The target is the IEV and EEV membrane glycoprotein of Poxviridae.

Target sequence: MKSLNRQTINKIKRASAPTAIFMLVSTIVSGIGTAIRYKDELFPSACNKGWVPYDDSCYLDSRLQLSLYGGVMLCNKYNAKIPNVSIRHLKVISLTYGRQFWYGLVKKKNNIWVDVNSNSTVDMNKNTELSNIKKSSKGDINACYVYNFGQFKNVSCNYVSYIICVKRLYN

Starting minibinder: MSFLEMAKEMFEALQDLFENEKKQAERNRKALKEYAGKDDSPKSKKFIKRAKAFLEEEEEFLKNFQEALEIFEELLEEMEEEEE

This is the structural model for those sequences.
Amino acid sequence: MKSLNRQTINKIKRASAPTAIFMLVSTIVSGIGTAIRYKDELFPSACNKGWVPYDDSCYLDSRLQLSLYGGVMLCNKYNAKIPNVSIRHLKVISLTYGRQFWYGLVKKKNNIWVDVNSNSTVDMNKNTELSNIKKSSKGDINACYVYNFGQFKNVSCNYVSYIICVKRLYN
Amino acid sequence: MSFLEMAKEMFEALQDLFENEKKQAERNRKALKEYAGKDDSPKSKKFIKRAKAFLEEEEEFLKNFQEALEIFEELLEEMEEEEE
């Protein structure tokens, strides 16, 4: 919280537009990280200790880098899932933690999509909020994905990336 | 995606995050008010003092966050003029 103060804001106003935007984003995200840490010490959260509430969910940055299915096992230990949430949620998570992380949908042969957490087929024709990955995955076969703000990247499921876990509030 | 397009999407996401942080701050404030209404011990009074100090810092943070978003919006307008 102290990183986002009046003195820092005045310094940012003197920078060029691209530099100022980078400074604003970095400073805001740092301040939020500080606030999360102190909040856990003083106030009960709607989420378990170490988990960050956003919208209808609780998020955990495990700070571990694992394969996709190693991450599924880790999140399952917490009764949580690899995120296959809306693009709106993915952008917020990406800004909050500042890192690339595993996405919870995989593309199989014949354009079949599977939720890695449940191993259930997902009807992508009825899921309009997931349309962005459909566009970025055209032509992909047997593909796993990582997300970094604004971009899905097709990688091997054995690739090592950060694990973010999600579970619903009050369920 | 251009830098300007990326920055606009970051701005929108930061606005959502700001609203989330405001909701959390309101929940914290209400929780302390309810707890303090039941307080009568010296240990609780020390905790309440620490919690009130945190809430003041959180309010100042949110005030600065809102100003930072206003500056971000102005920077986006400046960059749009340069692109034209």

All structures and binding effects here are computed from models of the interface, and none has been measured.

## Mutant 1: Asn28Phe

The binder's Asn28, on helix 1, rests against target Phe43. Asn28Phe is a predicted loss for binding. The new ring keeps that contact and binder Phe47 joins it, but binder Ala51, Phe54 and Leu55 all come off Phe43. A hydrophobic side chain here probably disturbs how its neighbours fit around the target ring.

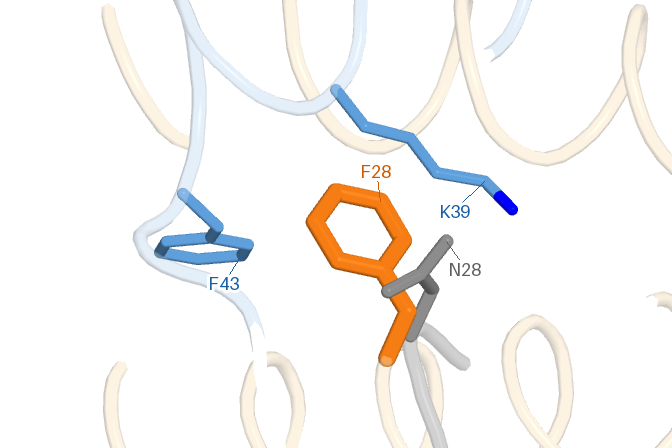
Asn28Phe beside target Lys39 and Phe43, with the old side chain gray, the new one orange and target residues blue. Each close-up shows one of several predicted models, with close polar atoms joined by dashes; the description keeps to bonds found in a majority of the models.

## Mutant 2: Asn20Tyr

Asn20, also on helix 1, hydrogen-bonds to the backbone of target Pro53 and lies against Tyr54. Against the baseline, still the starting design, Asn20Tyr wins on predicted affinity. The tyrosine gives up the hydrogen bond but covers target Pro53, Tyr54 and Asp55, and binder Leu17 now reaches Tyr54 too. The broad aromatic face is probably worth more than the lost bond. This becomes the baseline.

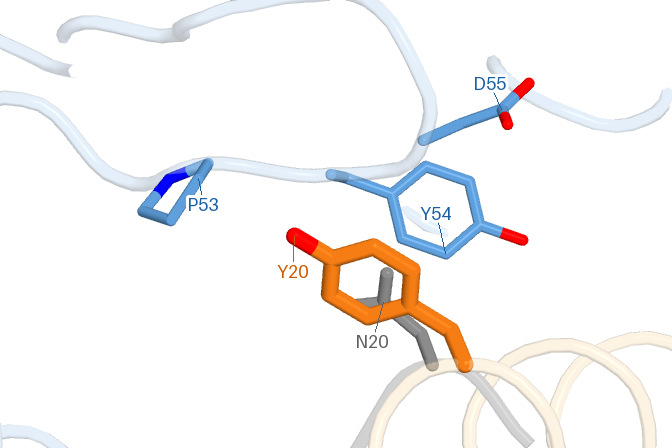
Asn20Tyr with target Pro53, Tyr54 and Asp55.

## Mutant 3: Glu12Gln + Leu55Ala

Glu12 on helix 1 only grazes target Lys91, while Leu55 on helix 2 leans on target Phe43. Together, the changes make no real difference to modelled binding. Gln12 brushes target Arg88, and Ala55 has no lasting contact. Binder Leu32 and Ala51 also leave Phe43, while Leu17 gains target Val92. Neither original side chain looks essential, though opposing effects could cancel. The baseline stays.

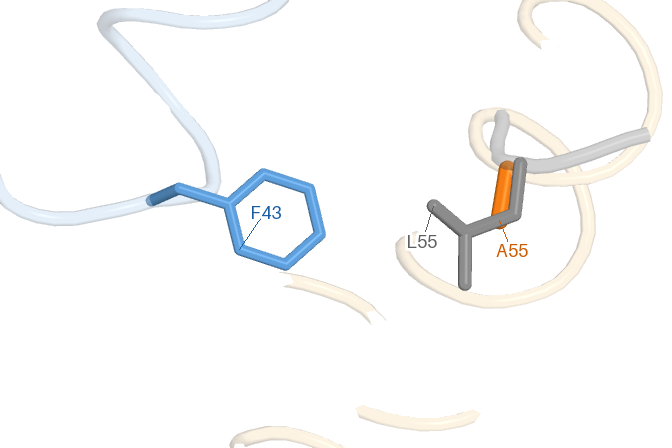
Leu55Ala beside target Phe43.

## Mutant 4: Arg50Ala

Arg50, on helix 2, forms a salt bridge with target Glu41 and lies along Leu42. There is reason to expect that Arg50Ala makes binding neither stronger nor weaker. The alanine loses the bridge and hardly reaches Leu42. An ion pair open to water often earns little, which may be the case here.

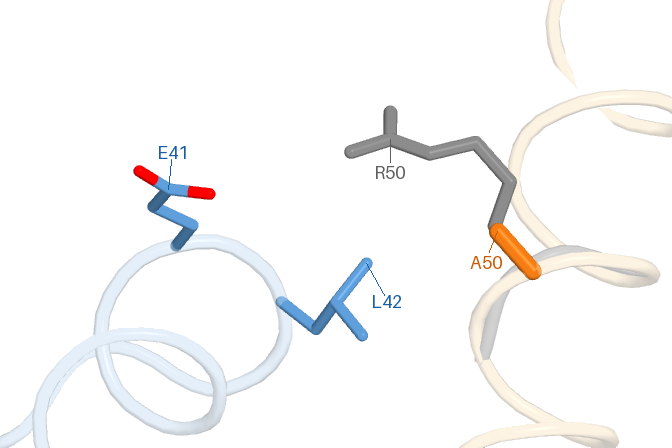
Arg50Ala with target Glu41 and Leu42.

## Mutant 5: Glu12Ser

Glu12, with its faint touch on target Lys91, now changes alone. The binder with Glu12Ser is predicted to be comparable to the baseline. Serine is just as marginal against Lys91, and a few contacts shift elsewhere. As with glutamine, removing the charge seems to matter little at this edge of the interface.

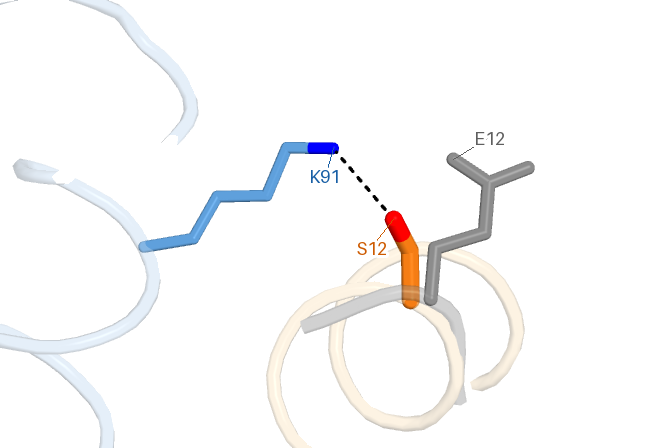
Glu12Ser beside target Lys91.

## Mutant 6: Asn28Phe with Tyr20 present

The baseline now carries Tyr20, and its Asn28 still sits against target Phe43. Here Asn28Phe is a large predicted loss for binding. Phe28 holds on to Phe43, but binder Leu32 loses that residue, Phe47 leaves target Leu42, and Arg50 drops its bridge to target Glu41. Different contacts go this time, yet the substitution again seems to unsettle the surrounding patch.

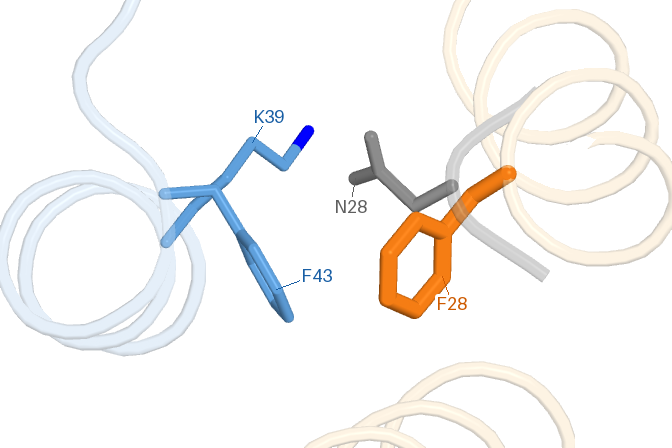
Asn28Phe in the Tyr20 background, with target Lys39 and Phe43.

## Mutant 7: Leu14Arg

Leu14, in the middle of helix 1, nestles against target Ile28 and Leu95. Against the baseline, Leu14Arg loses heavily on predicted affinity. The complex no longer settles into a reliable arrangement, so there are no new contacts to interpret. The likely trouble is a polar group, here a charged one, among hydrocarbon side chains that cannot replace its water.

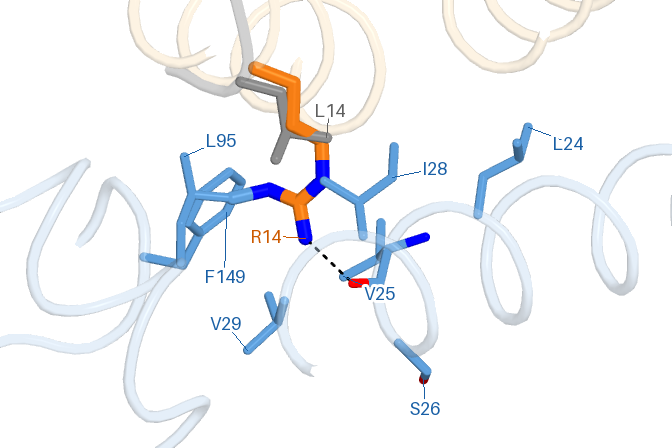
Leu14Arg among target residues including Val25, Ile28 and Leu95.

## Mutant 8: Asp16Trp

Asp16, on helix 1, is only just within reach of target Tyr54 and Arg88. Asp16Trp leaves modelled binding about where it was. The indole spreads over target Arg88, Lys91 and Val92, but the added contact brings no clear benefit. Perhaps covering this partly charged surface costs as much in lost hydration as it returns. Asp16 stays.

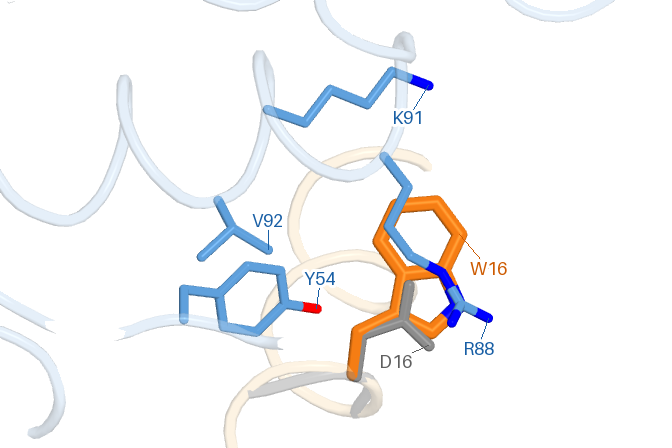
Asp16Trp with target Tyr54, Arg88, Lys91 and Val92.

## Mutant 9: Leu75Gly

Leu75, late in helix 2, covers target Ala17, Ala20 and Ile21. Leu75Gly is expected to make binding neither stronger nor weaker. Glycine retains only a trace of contact with Ala17, and binder Phe3 loses Ile21. Since glycine also tends to weaken helices, this tolerance suggests that the position bears little of the load. The leucine is retained.

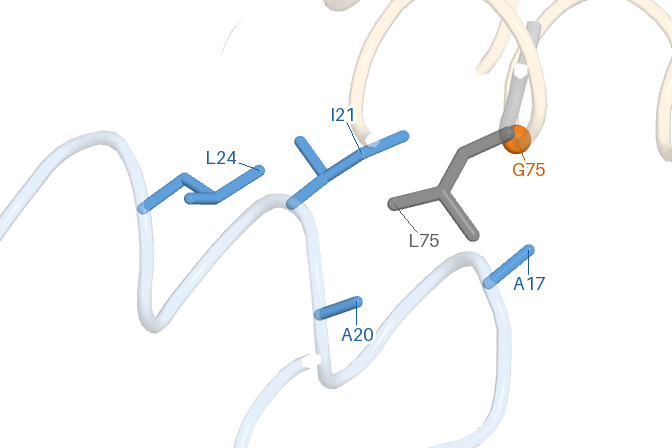
Leu75Gly with target Ala17, Ala20, Ile21 and Leu24.

## Mutant 10: Ala13Leu

The binder's Ala13, on helix 1, sits against target Lys91. The binder with Ala13Leu is predicted to be weaker than the baseline. Leucine reaches target Leu95 and Phe149 as well, but binder Leu14 loses Leu95 and Glu9 loses Phe149. The larger side chain appears to take its contacts at its neighbours' expense.

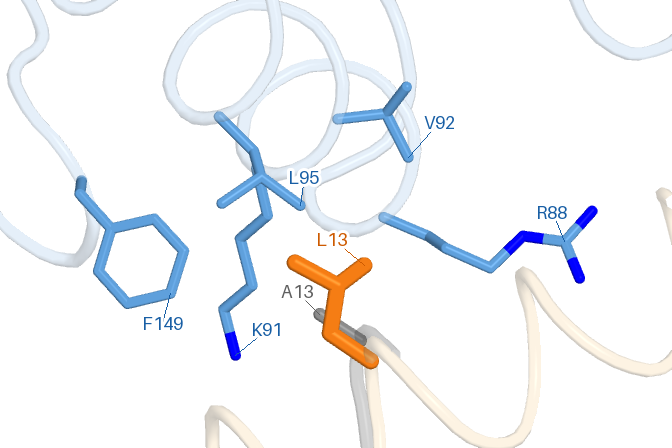
Ala13Leu with target Lys91, Leu95, Phe149 and nearby residues.

## Mutant 11: Leu14His + Ala51Gly

Leu14 contacts target Ile28 and Leu95, and Ala51 on helix 2 contacts target Phe43. Leu14His + Ala51Gly is a large predicted loss for binding, and the model yields no trustworthy complex. Histidine, like arginine, would put polar atoms into a hydrophobic site, while glycine removes a methyl group and may loosen the helix. Either change could be responsible.

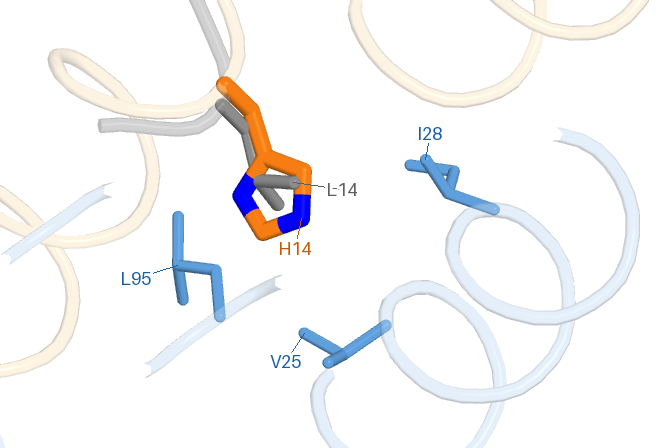
Leu14His with target Val25, Ile28 and Leu95.

## Mutant 12: Phe54Trp

The binder's Phe54, on helix 2, lies across target Tyr38, Lys39, Leu42 and Phe43. Against the baseline, Phe54Trp ties on predicted affinity. Tryptophan keeps the last three and exchanges Tyr38 for target Ala35. The site seems to accept either aromatic ring without rewarding the larger one, and Phe54 remains.

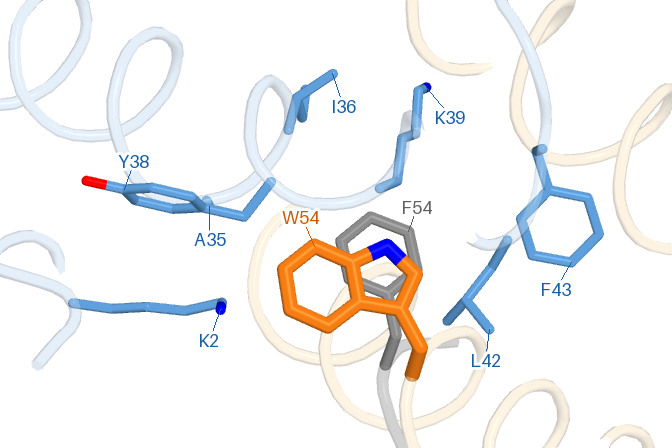
Phe54Trp with target Ala35, Tyr38, Lys39, Leu42 and Phe43 among the residues drawn.

## Mutant 13: Glu9Lys + Phe47Trp

Glu9, on helix 1, forms a salt bridge with target Lys91 and touches Phe149. Phe47, on helix 2, meets target Leu42. In the model, the pair of changes improves binding. Lys9 still lies along Lys91 and Phe149 and adds a hydrogen bond to the backbone of target Gly150, while binder Glu12 takes over the bridge to Lys91. Trp47 contacts both Leu42 and target Phe43 and hydrogen-bonds to the Leu42 backbone. Each new side chain offers a donor its predecessor lacked, so either or both may help. Both enter the baseline.

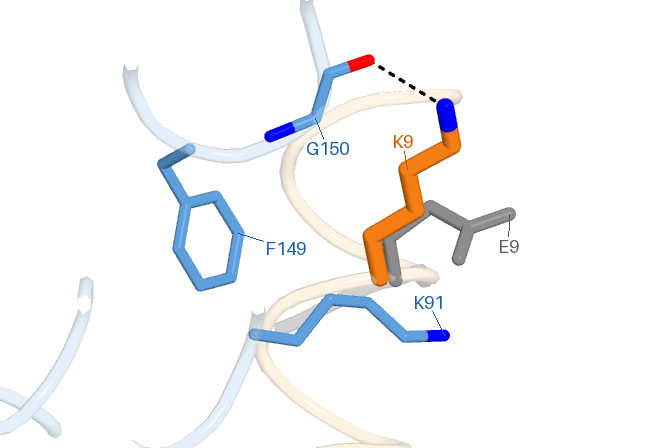
Glu9Lys with target Lys91, Phe149 and Gly150.

## Mutant 14: Leu17Met

Leu17, on helix 1, touches target Ile32 and Tyr54. There is reason to expect about the same binding with Leu17Met. Methionine trades those partners for target Val92, apparently swapping one hydrophobic contact for another of similar worth. The baseline keeps its leucine.

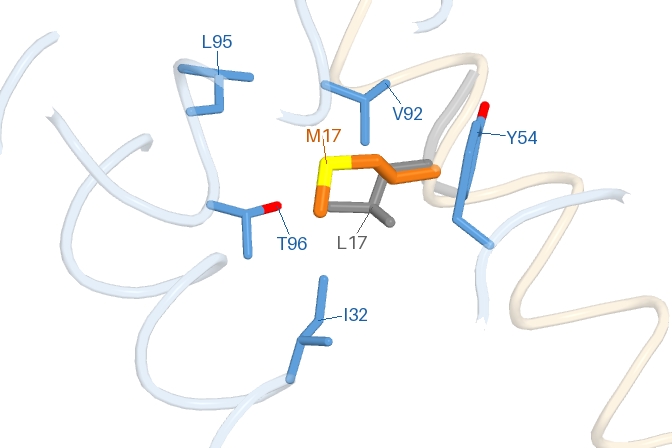
Leu17Met near target Ile32, Tyr54 and Val92.

## Mutant 15: Asn28Leu

In the current baseline, Asn28 still contacts target Phe43. The binder with Asn28Leu is predicted to be far weaker, and its placement on the target becomes uncertain. Leucine is not much larger than asparagine, so bulk alone is unlikely to explain both this and the phenylalanine results. The polar amide may matter, although its contacts do not show how.

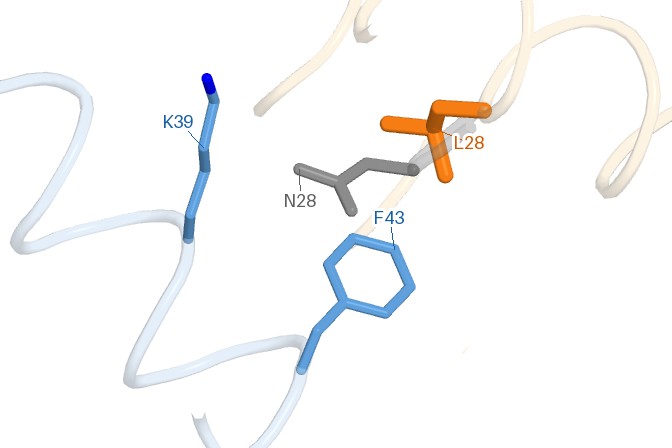
Asn28Leu beside target Lys39 and Phe43.

## Mutant 16: Ala51Phe + Phe61Val

Both positions are on helix 2, with Ala51 against target Phe43 and Phe61 spanning target Met1, Leu4, Gly31 and Ile32. Ala51Phe + Phe61Val is a large predicted loss for binding, with no dependable docked structure. A ring at 51 could crowd Phe43, and valine at 61 could leave a hollow over Gly31, which has no side chain to fill it. The two effects cannot be separated.

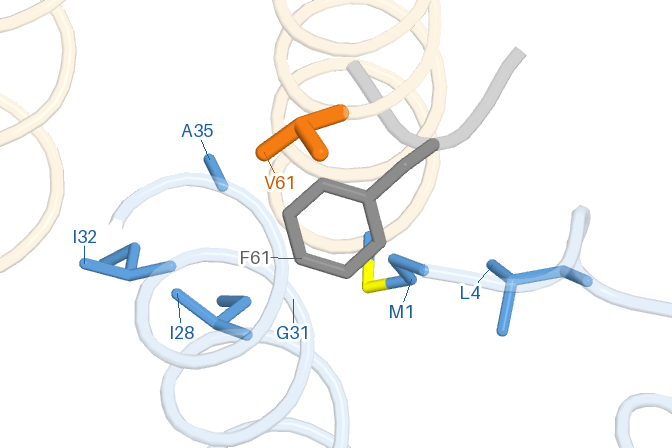
Phe61Val with target Met1, Leu4, Gly31, Ile32 and their neighbours.

## Mutant 17: Ile71Tyr

Ile71, on helix 2, touches only target Lys13 in the baseline. Ile71Tyr wins on predicted affinity. The tyrosine lies against target Ile12 and Lys13 and hydrogen-bonds to the Lys13 backbone. A longer ring with a polar tip probably suits this spot because it supplies packing and a hydrogen bond together. The change is carried forward.

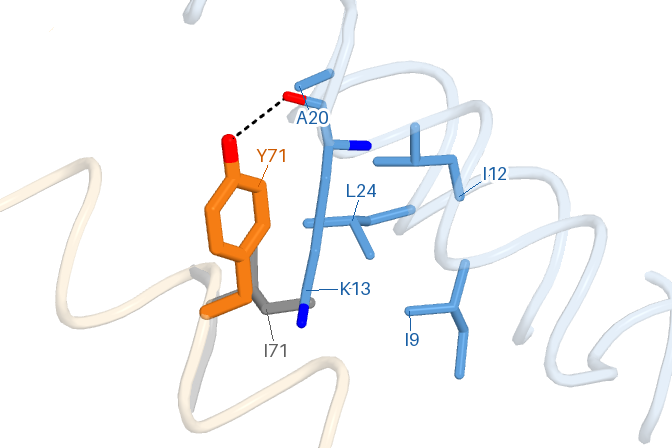
Ile71Tyr with target Ile12, Lys13 and surrounding residues.

## Mutant 18: Met10Phe + Asn28Leu

Met10, on helix 1, fits against target Val25, Leu95 and Phe149, and Asn28 against target Phe43. Modelled binding falls sharply with the two changes. Both new side chains keep the old partners, though binder Ala13, Leu17 and Leu55 lose target Val92, Tyr54 and Phe43, respectively. Asn28Leu alone was similarly costly, so it could account for the result, leaving the effect of Met10Phe unknown.

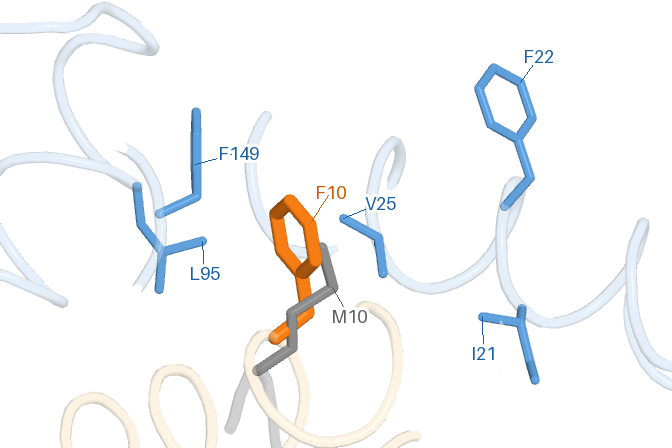
Met10Phe with target Val25, Leu95, Phe149 and nearby residues.

## The final design

The best design is mutant 17, which carries Glu9Lys + Asn20Tyr + Phe47Trp + Ile71Tyr. It has a confidently modelled interface and is predicted to bind far better than the starting design.

Final sequence: MSFLEMAKKMFEALQDLFEYEKKQAERNRKALKEYAGKDDSPKSKKWIKRAKAFLEEEEEFLKNFQEALEYFEELLEEMEEEEE

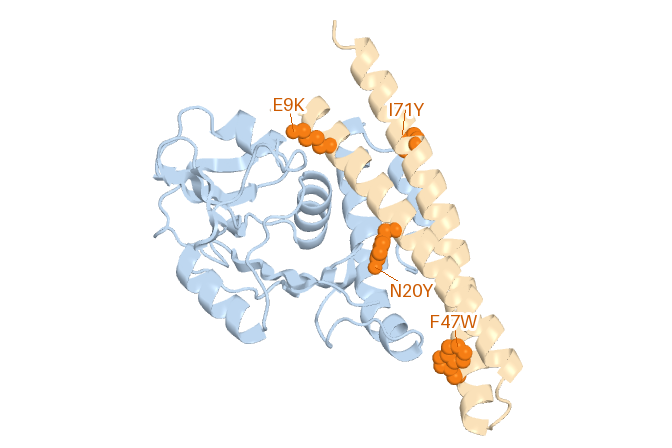
The final complex, with the target pale blue, the binder pale orange and the side chains changed from the start as orange spheres.

## What this target wants

The predictions favor two helices that present a hydrophobic face to the target's Ile21, Val25, Ile28, Ile32 and Leu95. Binder Leu14 appears central and should stay nonpolar. Met10, Phe61, Phe65 and Phe72 extend that face, though none was tested alone. Position 17 accepts leucine or methionine.

Around target Leu42 and Phe43, the predictions favor asparagine at binder position 28 and an aromatic ring, either phenylalanine or tryptophan, at 54. Alanine is the cautious choice at 51, since both replacements came in pairs with large predicted losses.

The predicted gains come from long side chains with polar groups around the hydrophobic centre. Binder Tyr20 covers target Pro53 to Asp55, and Tyr71 reaches the backbone of target Lys13. Lys9 and Trp47, supported only as a pair, bond to the backbone at target Gly150 and Leu42. Binder positions 12, 16, 50 and 75, and probably 55, look more forgiving.

The changes to avoid, by these predictions, are a charged or polar residue at binder position 14, leucine or phenylalanine at 28, and added bulk at 13. Extra contact is not enough by itself, especially when it displaces neighbours that already fit.